The target was a phage terminase small subunit of the P27 family, from Lactobacillaceae.

Target sequence: MKSNNLSASPPDYLGGAARYMWRRIVPMLIEQYDVQKLDRTIVESLCINYQIMRLSYESIKEIGTQYETDGGLIKPNPAVSDIDKASKNLRSACDALGMTPKARVDLLDLAEPVDDGKNTMSQLKELMGDE

Starting nanobody, numbered sequentially along its chain: QVQLVESGGGVVQTGDSLMLSCTVSGHTFIIYAVGWFRQTPRKQREFVAAINIFFGNTIYGNSVKGRFTVSRDNAKNMVYLRMNSLKPEDTAVYFCAVNIHYLSVDPNPEAYDYWGQGTQVTVSS

The predicted pose of the binder on its target:
Amino acid sequence: MKSNNLSASPPDYLGGAARYMWRRIVPMLIEQYDVQKLDRTIVESLCINYQIMRLSYESIKEIGTQYETDGGLIKPNPAVSDIDKASKNLRSACDALGMTPKARVDLLDLAEPVDDGKNTMSQLKELMGDE
Amino acid sequence: QVQLVESGGGVVQTGDSLMLSCTVSGHTFIIYAVGWFRQTPRKQREFVAAINIFFGNTIYGNSVKGRFTVSRDNAKNMVYLRMNSLKPEDTAVYFCAVNIHYLSVDPNPEAYDYWGQGTQVTVSS
């Protein structure tokens, strides 16, 4: 019989944290939520928005919420609005797959690189889980 | 402070291939898209190609479509422009540029926030 399941192999264009998240979460999504090939774009959005969230957090940590241009103008760091948008998009993708808030937090645990430490993941879980 | 460094330029013959690299450094902003533009002394900056860093989709200027390919390295902060079947008309300074604000590819140079210094490509007859 042919399987209609989503492949655990990530699309080639995915990189960084999105690629890691795909590989780590798709087996669970297939088993617990019966994720299929038709759900591919939802899972892509989930992984990419997770990557944007992580990059946005690191940018805010390194730059802060504002930066100074060469001309002395103070501008908002784009990552501030991006972390909010990416968090909402990730929640929307999880909701479309029928996931609970607890399952969403557990999914973030699966995506965390082993050597990245708890600090980054703990802060992401606070954004996604406790609102 | 995003820093962009183009490399791979040089003097080649008509029909040759060349690959340019754009190294994007600076840990301070999200890079959403990278565009390649080119400039000759007598013309306005011409759009060459662009790639979305997250989705990988690409667009090309009409004069290079089918001959040039833009790509990126999934593991590195590098974007490439492979130029095949080069013509004397491709002689120009080639710039890479980055968009830090919008998740889309755009041929308009005003969509790009930071620009590299440029690398010269010269195609001899």

Every structure and every effect on binding described here was computed, and none was measured in an experiment.

The first step combined Y32R and F54I, and predicted affinity for the target fell relative to the starting design. The binder's Tyr32, in CDR1, had rested against the target's Asp82 and hydrogen-bonded to it, while Phe54, in CDR2, had covered a helical patch formed by the target's Ile48, Gln51, Ile52 and Leu55. Arginine might look like a natural partner for an aspartate, and isoleucine is still hydrophobic, but both mutations removed a flat aromatic ring. The variant could not be placed reliably on the target, and the starting design remained the baseline.

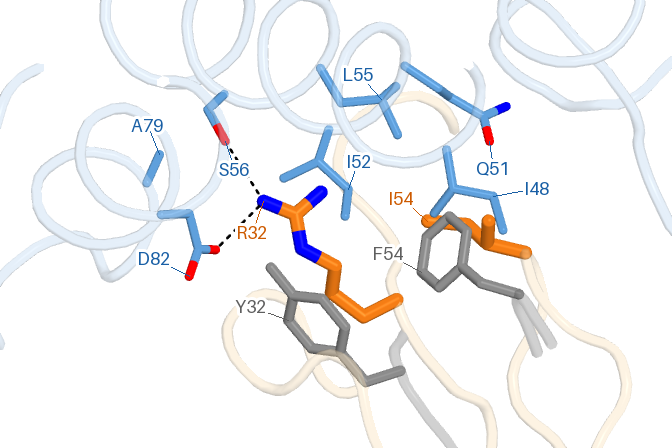
F54I and Y32R near the target's Ile48, Ile52, Leu55 and Asp82, with old side chains in gray, new ones in orange and target residues in blue. Throughout, dashed lines are the polar contacts of just the one model drawn; a bond that most other predictions lack is treated as absent in the text.

With I30Y and F55V, modelled binding deteriorated. In the baseline, Ile30 of CDR1 lay against Leu55 and Ser56 on the target helix, and Phe55 of CDR2 leaned on the target's Ile48. A tyrosine may have been too long for the space at position 30, and valine offered less surface at 55. No dependable pose emerged, however, and the two effects could not be separated.

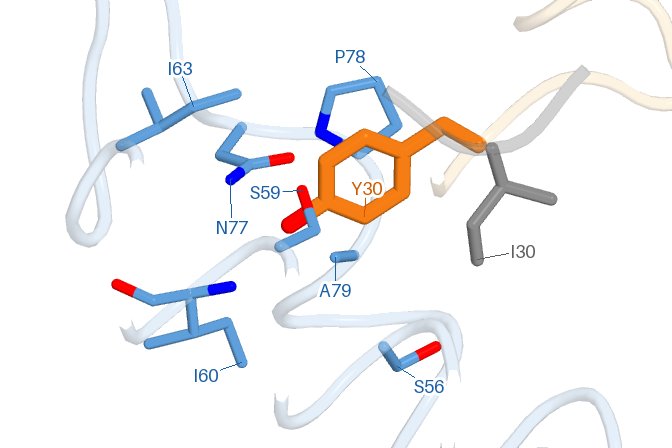
I30Y, with the variant laid onto the earlier design's pose, near the target's Ser56, Ser59, Ile63 and Pro78.

Once the binder acquired Y32N and I100V, the complex was predicted to be less stable. Asparagine can donate a hydrogen bond, but it is much shorter than tyrosine and might not have reached the target's Asp82. Ile100, in CDR3, had only grazed the target's Tyr67 and Pro78, so position 32 seemed the likelier source of the loss, although the variant gave no clear pose to confirm it.

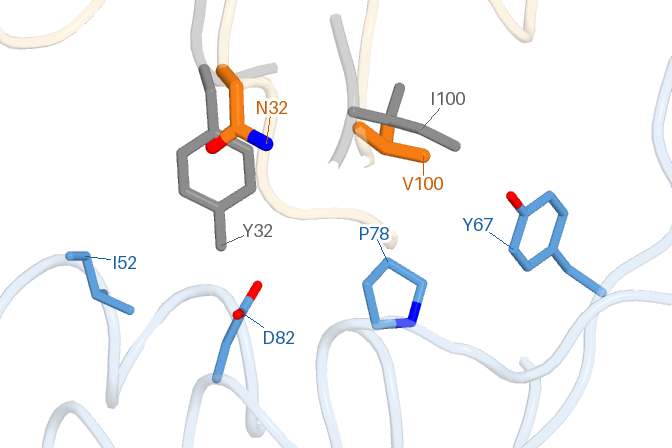
Y32N and I100V beside the target's Ile52, Tyr67, Pro78 and Asp82.

F54G with F55Y made the nanobody a poorer binder in the prediction. Glycine removed the entire side chain that had covered the target's Ile48, Gln51, Ile52 and Leu55, and it would also have loosened the CDR2 backbone. Adding a hydroxyl to the neighboring ring at 55 was unlikely to replace that much nonpolar surface. The binder's position on the target became uncertain, and the baseline stood.

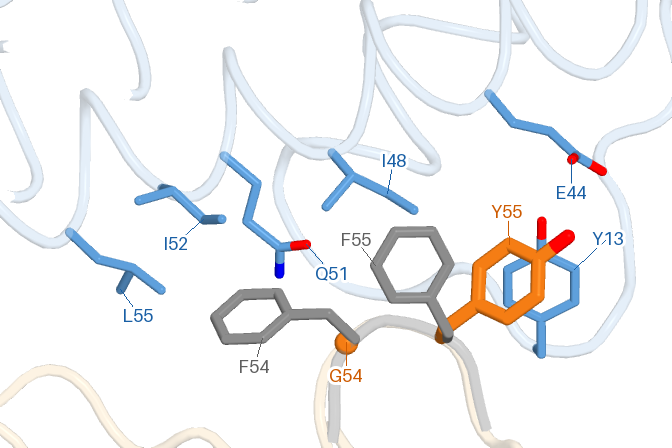
F54G and F55Y, with the variant laid onto the earlier design's pose, near the target's Tyr13, Ile48, Ile52 and Leu55.

Carrying F29L alone, the binder was expected to attach far more firmly. Phe29, in CDR1, had touched the target's Ile63 and the strand residue Tyr67, and the leucine kept only Tyr67. Elsewhere, the binder's Tyr32 gained contact with the target's Ile52, and Phe55 with Ser45. The framework residue Asn74 shifted its hydrogen bond from the backbone of the target's Asp12 to that of Tyr13, while His101 of CDR3 lost touch with Pro78. The leucine's own contacts did not explain so large a gain, but the smaller side chain may have let the binder seat itself better. This variant became the baseline.

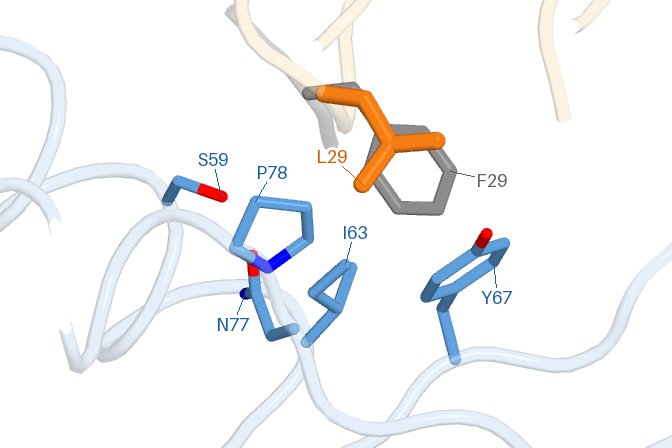
F29L among the target's Ser59, Ile63, Tyr67, Asn77 and Pro78.

For the variant with L29F, F54Y, F55N and Y102L, computed affinity dropped sharply. It undid the favorable leucine and brought polar groups to both CDR2 positions facing the target's Ile48. It also removed Tyr102 of CDR3, which in the baseline hydrogen-bonded to the target's Asn49 and Asn89 and lay against Ile52, Asp82, Lys85 and Ala86. The reversal at 29 was an obvious suspect, but without a trustworthy pose the other mutations could not be cleared.

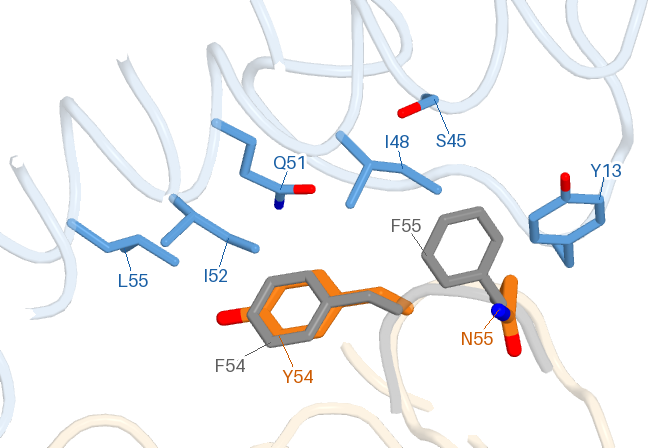
F54Y and F55N, with the variant laid onto the earlier design's pose, near the target's Ser45, Ile48, Ile52 and Leu55.

After T28S, F54W, F55W and I100Y, predicted binding deteriorated badly. The binder's Thr28, in CDR1, had made a backbone hydrogen bond to the target's Ser59 and touched Ile63. Serine could keep such a bond but lacks the methyl group. The other mutations put larger rings against the target's Ile48 helix and at Pro78, which Ile100 now contacted. Crowding was a plausible cause, though the modelling gave no convincing arrangement in which to check it.

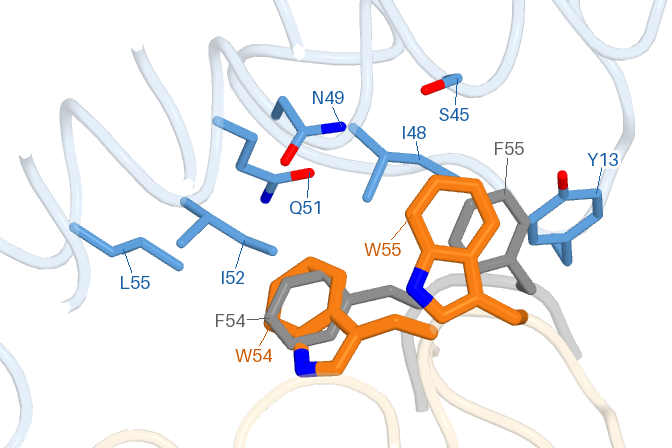
F54W and F55W beside the target's Tyr13, Ser45, Ile48, Ile52 and Leu55.

With I100V and Y114N in CDR3, the modelled complex was much less stable. Valine shortened the side chain resting on the target's Pro78, and asparagine replaced a ring that had only brushed Tyr67, Thr69 and Asp70. Such light contacts hardly accounted for the size of the loss, or for the absence of a well-defined pose. These residues may also have helped to hold CDR3 in shape.

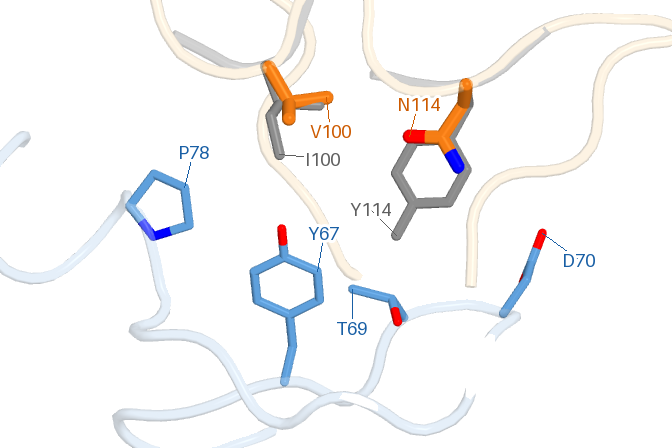
I100V and Y114N, with the variant laid onto the earlier design's pose, near the target's Tyr67, Thr69, Asp70 and Pro78.

Together, G56A, Y102R, V105L and Y114F made for a better predicted binder. In CDR2, Gly56 had made no lasting contact, whereas the alanine's methyl reached the target's loop residue Tyr13. Phe114 settled against the target's Tyr67, Thr69 and Asp70 more closely than the tyrosine had. Arg102, by contrast, held none of Tyr102's contacts steadily, and position 105 stayed clear of the target.

The binder's Asn74 also regained its bond to the Asp12 backbone and His101 returned to Pro78, while Thr28, Tyr32 and Phe55 lost touch with the target's Ile63, Ile52 and Ser45, respectively. The new packing at 56 and 114 may have outweighed the losses, but no mutation was tested alone. All four passed into the baseline.

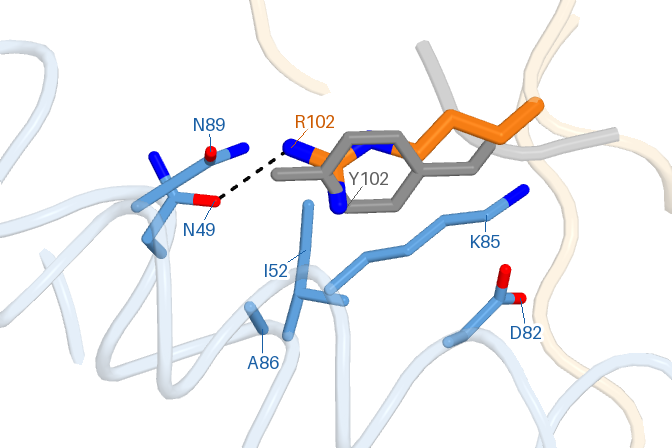
Y102R among the target's Asn49, Ile52, Asp82, Lys85, Ala86 and Asn89.

Bearing T28V, F55Q, H101Q and F114D, the binder was predicted to attach much less firmly. Valine removed the hydroxyl of Thr28, which sat by the target's Ser59 and Glu62, and the glutamines replaced rings lying on the target's Ile48 and Pro78. Aspartate at 114 traded another ring for a negative charge near the target's Asp70, where repulsion would be expected. Any of these could have contributed, and no reliable binding mode was found.

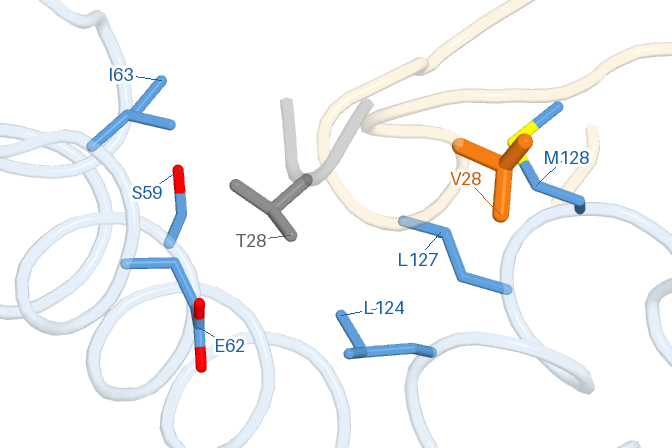
T28V, with the variant laid onto the earlier design's pose, near the target's Ser59, Glu62 and Ile63.

For the F55V and L103V variant, predicted affinity rose. Phe55 had pressed against the target's Ile48, whereas the valine only skimmed Ile48 and Tyr13. Position 103, in CDR3, made no persistent contact before or after. The new contacts appeared elsewhere, with the binder's Thr28 meeting the target's Ile63, Asn74 meeting Gly15 and Arg102 meeting Ile52. As at position 29, a smaller side chain may have allowed a better overall fit, though either mutation could have been responsible. F55V had earlier lost alongside I30Y, so that loss reflected either its partner or the different background. Both valines were carried forward.

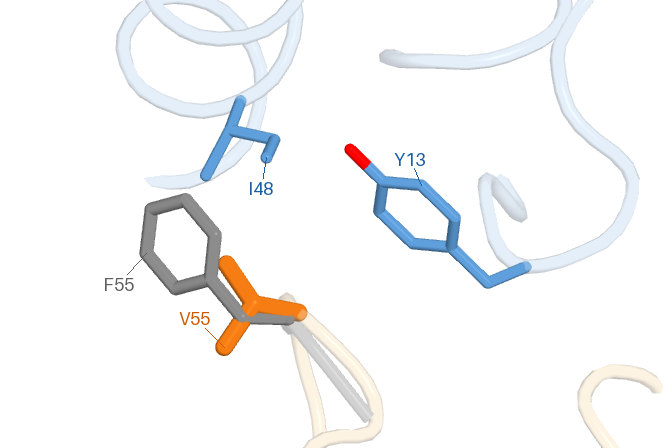
F55V beside the target's Tyr13 and Ile48.

Following Y32M, I100M, R102Q and F114R, computed binding worsened greatly. In this baseline, Tyr32 and Arg102 both lay against the target's Ile52, hydrogen-bonding to Asp82 and Asn49, respectively. Ile100 bridged the target's Tyr67 and Pro78, and Phe114 touched Tyr67 and Asp70. Methionine could not reproduce the tyrosine's bond, glutamine shortened the reach of 102, and flexible chains replaced the more rigid ones around Tyr67. The variant had no settled pose, leaving the individual costs unknown.

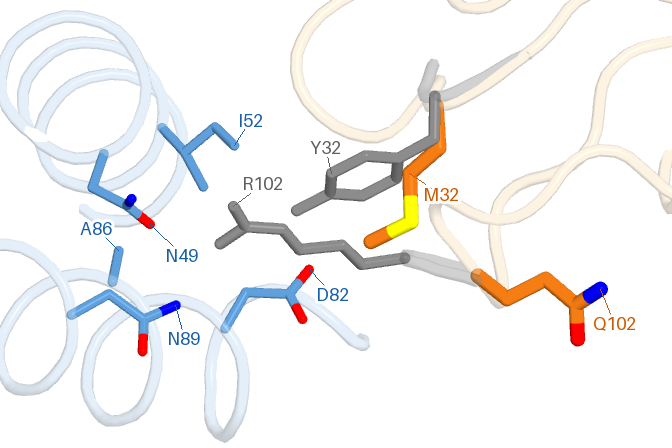
R102Q and Y32M, with the variant laid onto the earlier design's pose, near the target's Asn49, Ile52 and Asp82.

When the binder took on T28L, Y32I, F54N and A56M, the complex was expected to be far less stable. Both rings flanking the target's Ile52 were gone, along with the hydroxyl that had bonded to Asp82. Larger side chains also replaced Thr28 and Ala56, beside the target's Ile63 and Tyr13. Losing the rings seemed the likeliest cause, but the placement was too uncertain to say more.

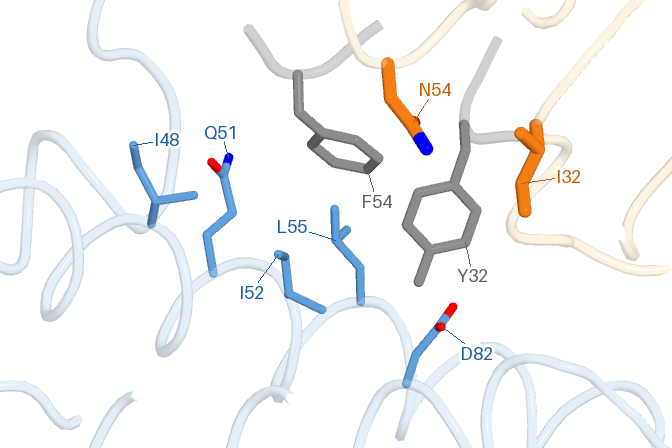
F54N and Y32I beside the target's Ile48, Gln51, Ile52, Leu55 and Asp82.

Y32R, V55L, I100F and H101W left the nanobody binding much worse in the model. Arginine again replaced the tyrosine at the target's Asp82, and any salt bridge it might have offered did not rescue the combination. The larger rings at 100 and 101 may have crowded the target's Pro78, while leucine added bulk near Ile48. No credible pose was available to distinguish these effects.

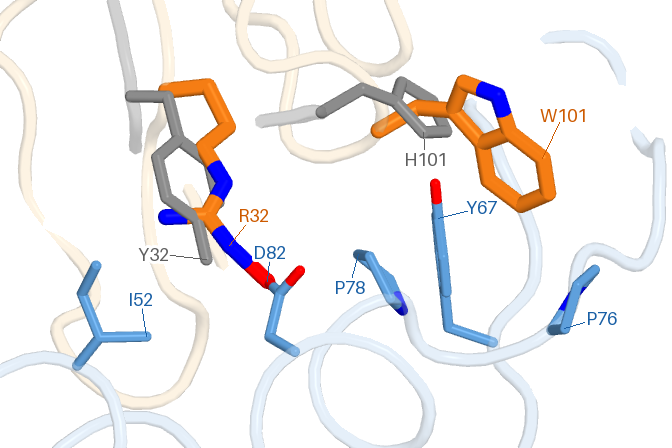
H101W and Y32R near the target's Ile52, Tyr67, Pro78 and Asp82.

With F54M as its only mutation, the binder was predicted to hold the target far less firmly, and it no longer had a well-defined pose. The baseline's Phe54 lay across the target's Gln51, Ile52 and Leu55. Methionine is hydrophobic and of comparable size, so this patch apparently needed the flat, rigid ring as well. The poor results with tyrosine and tryptophan suggested that not just any ring would do, although those had come with other mutations.

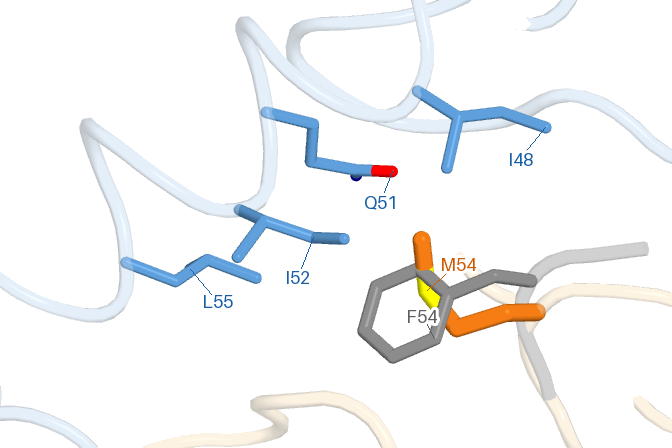
F54M against the target's Ile48, Gln51, Ile52 and Leu55.

For the single mutant Y32L, predicted affinity fell steeply. Leucine could in principle still have met the target's Ile52, but it had neither the ring nor the hydroxyl with which Tyr32 engaged Asp82, and the variant could not be positioned with any certainty. Together with the arginine, asparagine, methionine and isoleucine variants, this suggested that the site needed ring packing and a well-placed hydrogen bond, though their shares were never separated.

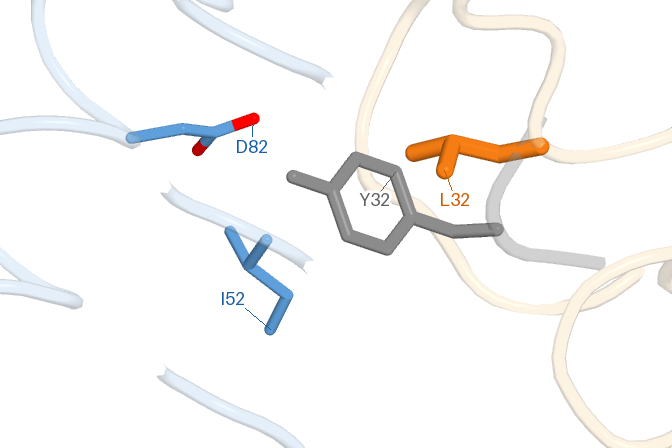
Y32L beside the target's Ile52 and Asp82.

The best design overall was therefore the baseline reached with F55V and L103V, which also carried F29L, G56A, Y102R, V105L and Y114F. It was predicted to bind far better than the starting nanobody, with a confidently modelled interface.

Its sequence was: QVQLVESGGGVVQTGDSLMLSCTVSGHTLIIYAVGWFRQTPRKQREFVAAINIFVANTIYGNSVKGRFTVSRDNAKNMVYLRMNSLKPEDTAVYFCAVNIHRVSLDPNPEAYDFWGQGTQVTVSS

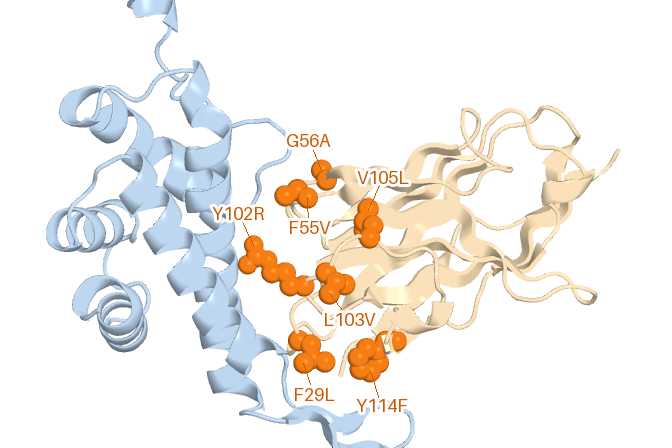
The whole final complex, with the target in pale blue, the binder in pale orange and side chains that differ from the start as orange spheres.

Against this target, the predictions most clearly favored Tyr32, lying on the target's Ile52 and hydrogen-bonding to Asp82, and Phe54, spread across Gln51, Ile52 and Leu55. They also preferred leucine to phenylalanine at 29, which in the best design touched the target's Ile63 and Tyr67. Each of these preferences was supported by a single mutation.

The rest came from combinations and was less certain. The favored binder kept Thr28 by the target's Ser59 and Ile63, and Ile30 on Leu55 and Ser56. It had small nonpolar residues at 55 and 56 near the target's Tyr13, whose backbone bonded to the framework's Arg72. In CDR3, it placed Ile100 and His101 on the target's Pro78, Arg102 at Asn49 and Ile52, and Phe114 against Tyr67 and Asp70. The predictions argued against replacing Tyr32 or Phe54, even with other hydrophobic residues, and more tentatively against extra bulk at 30, 100 and 101 or a small polar or charged side chain at 114.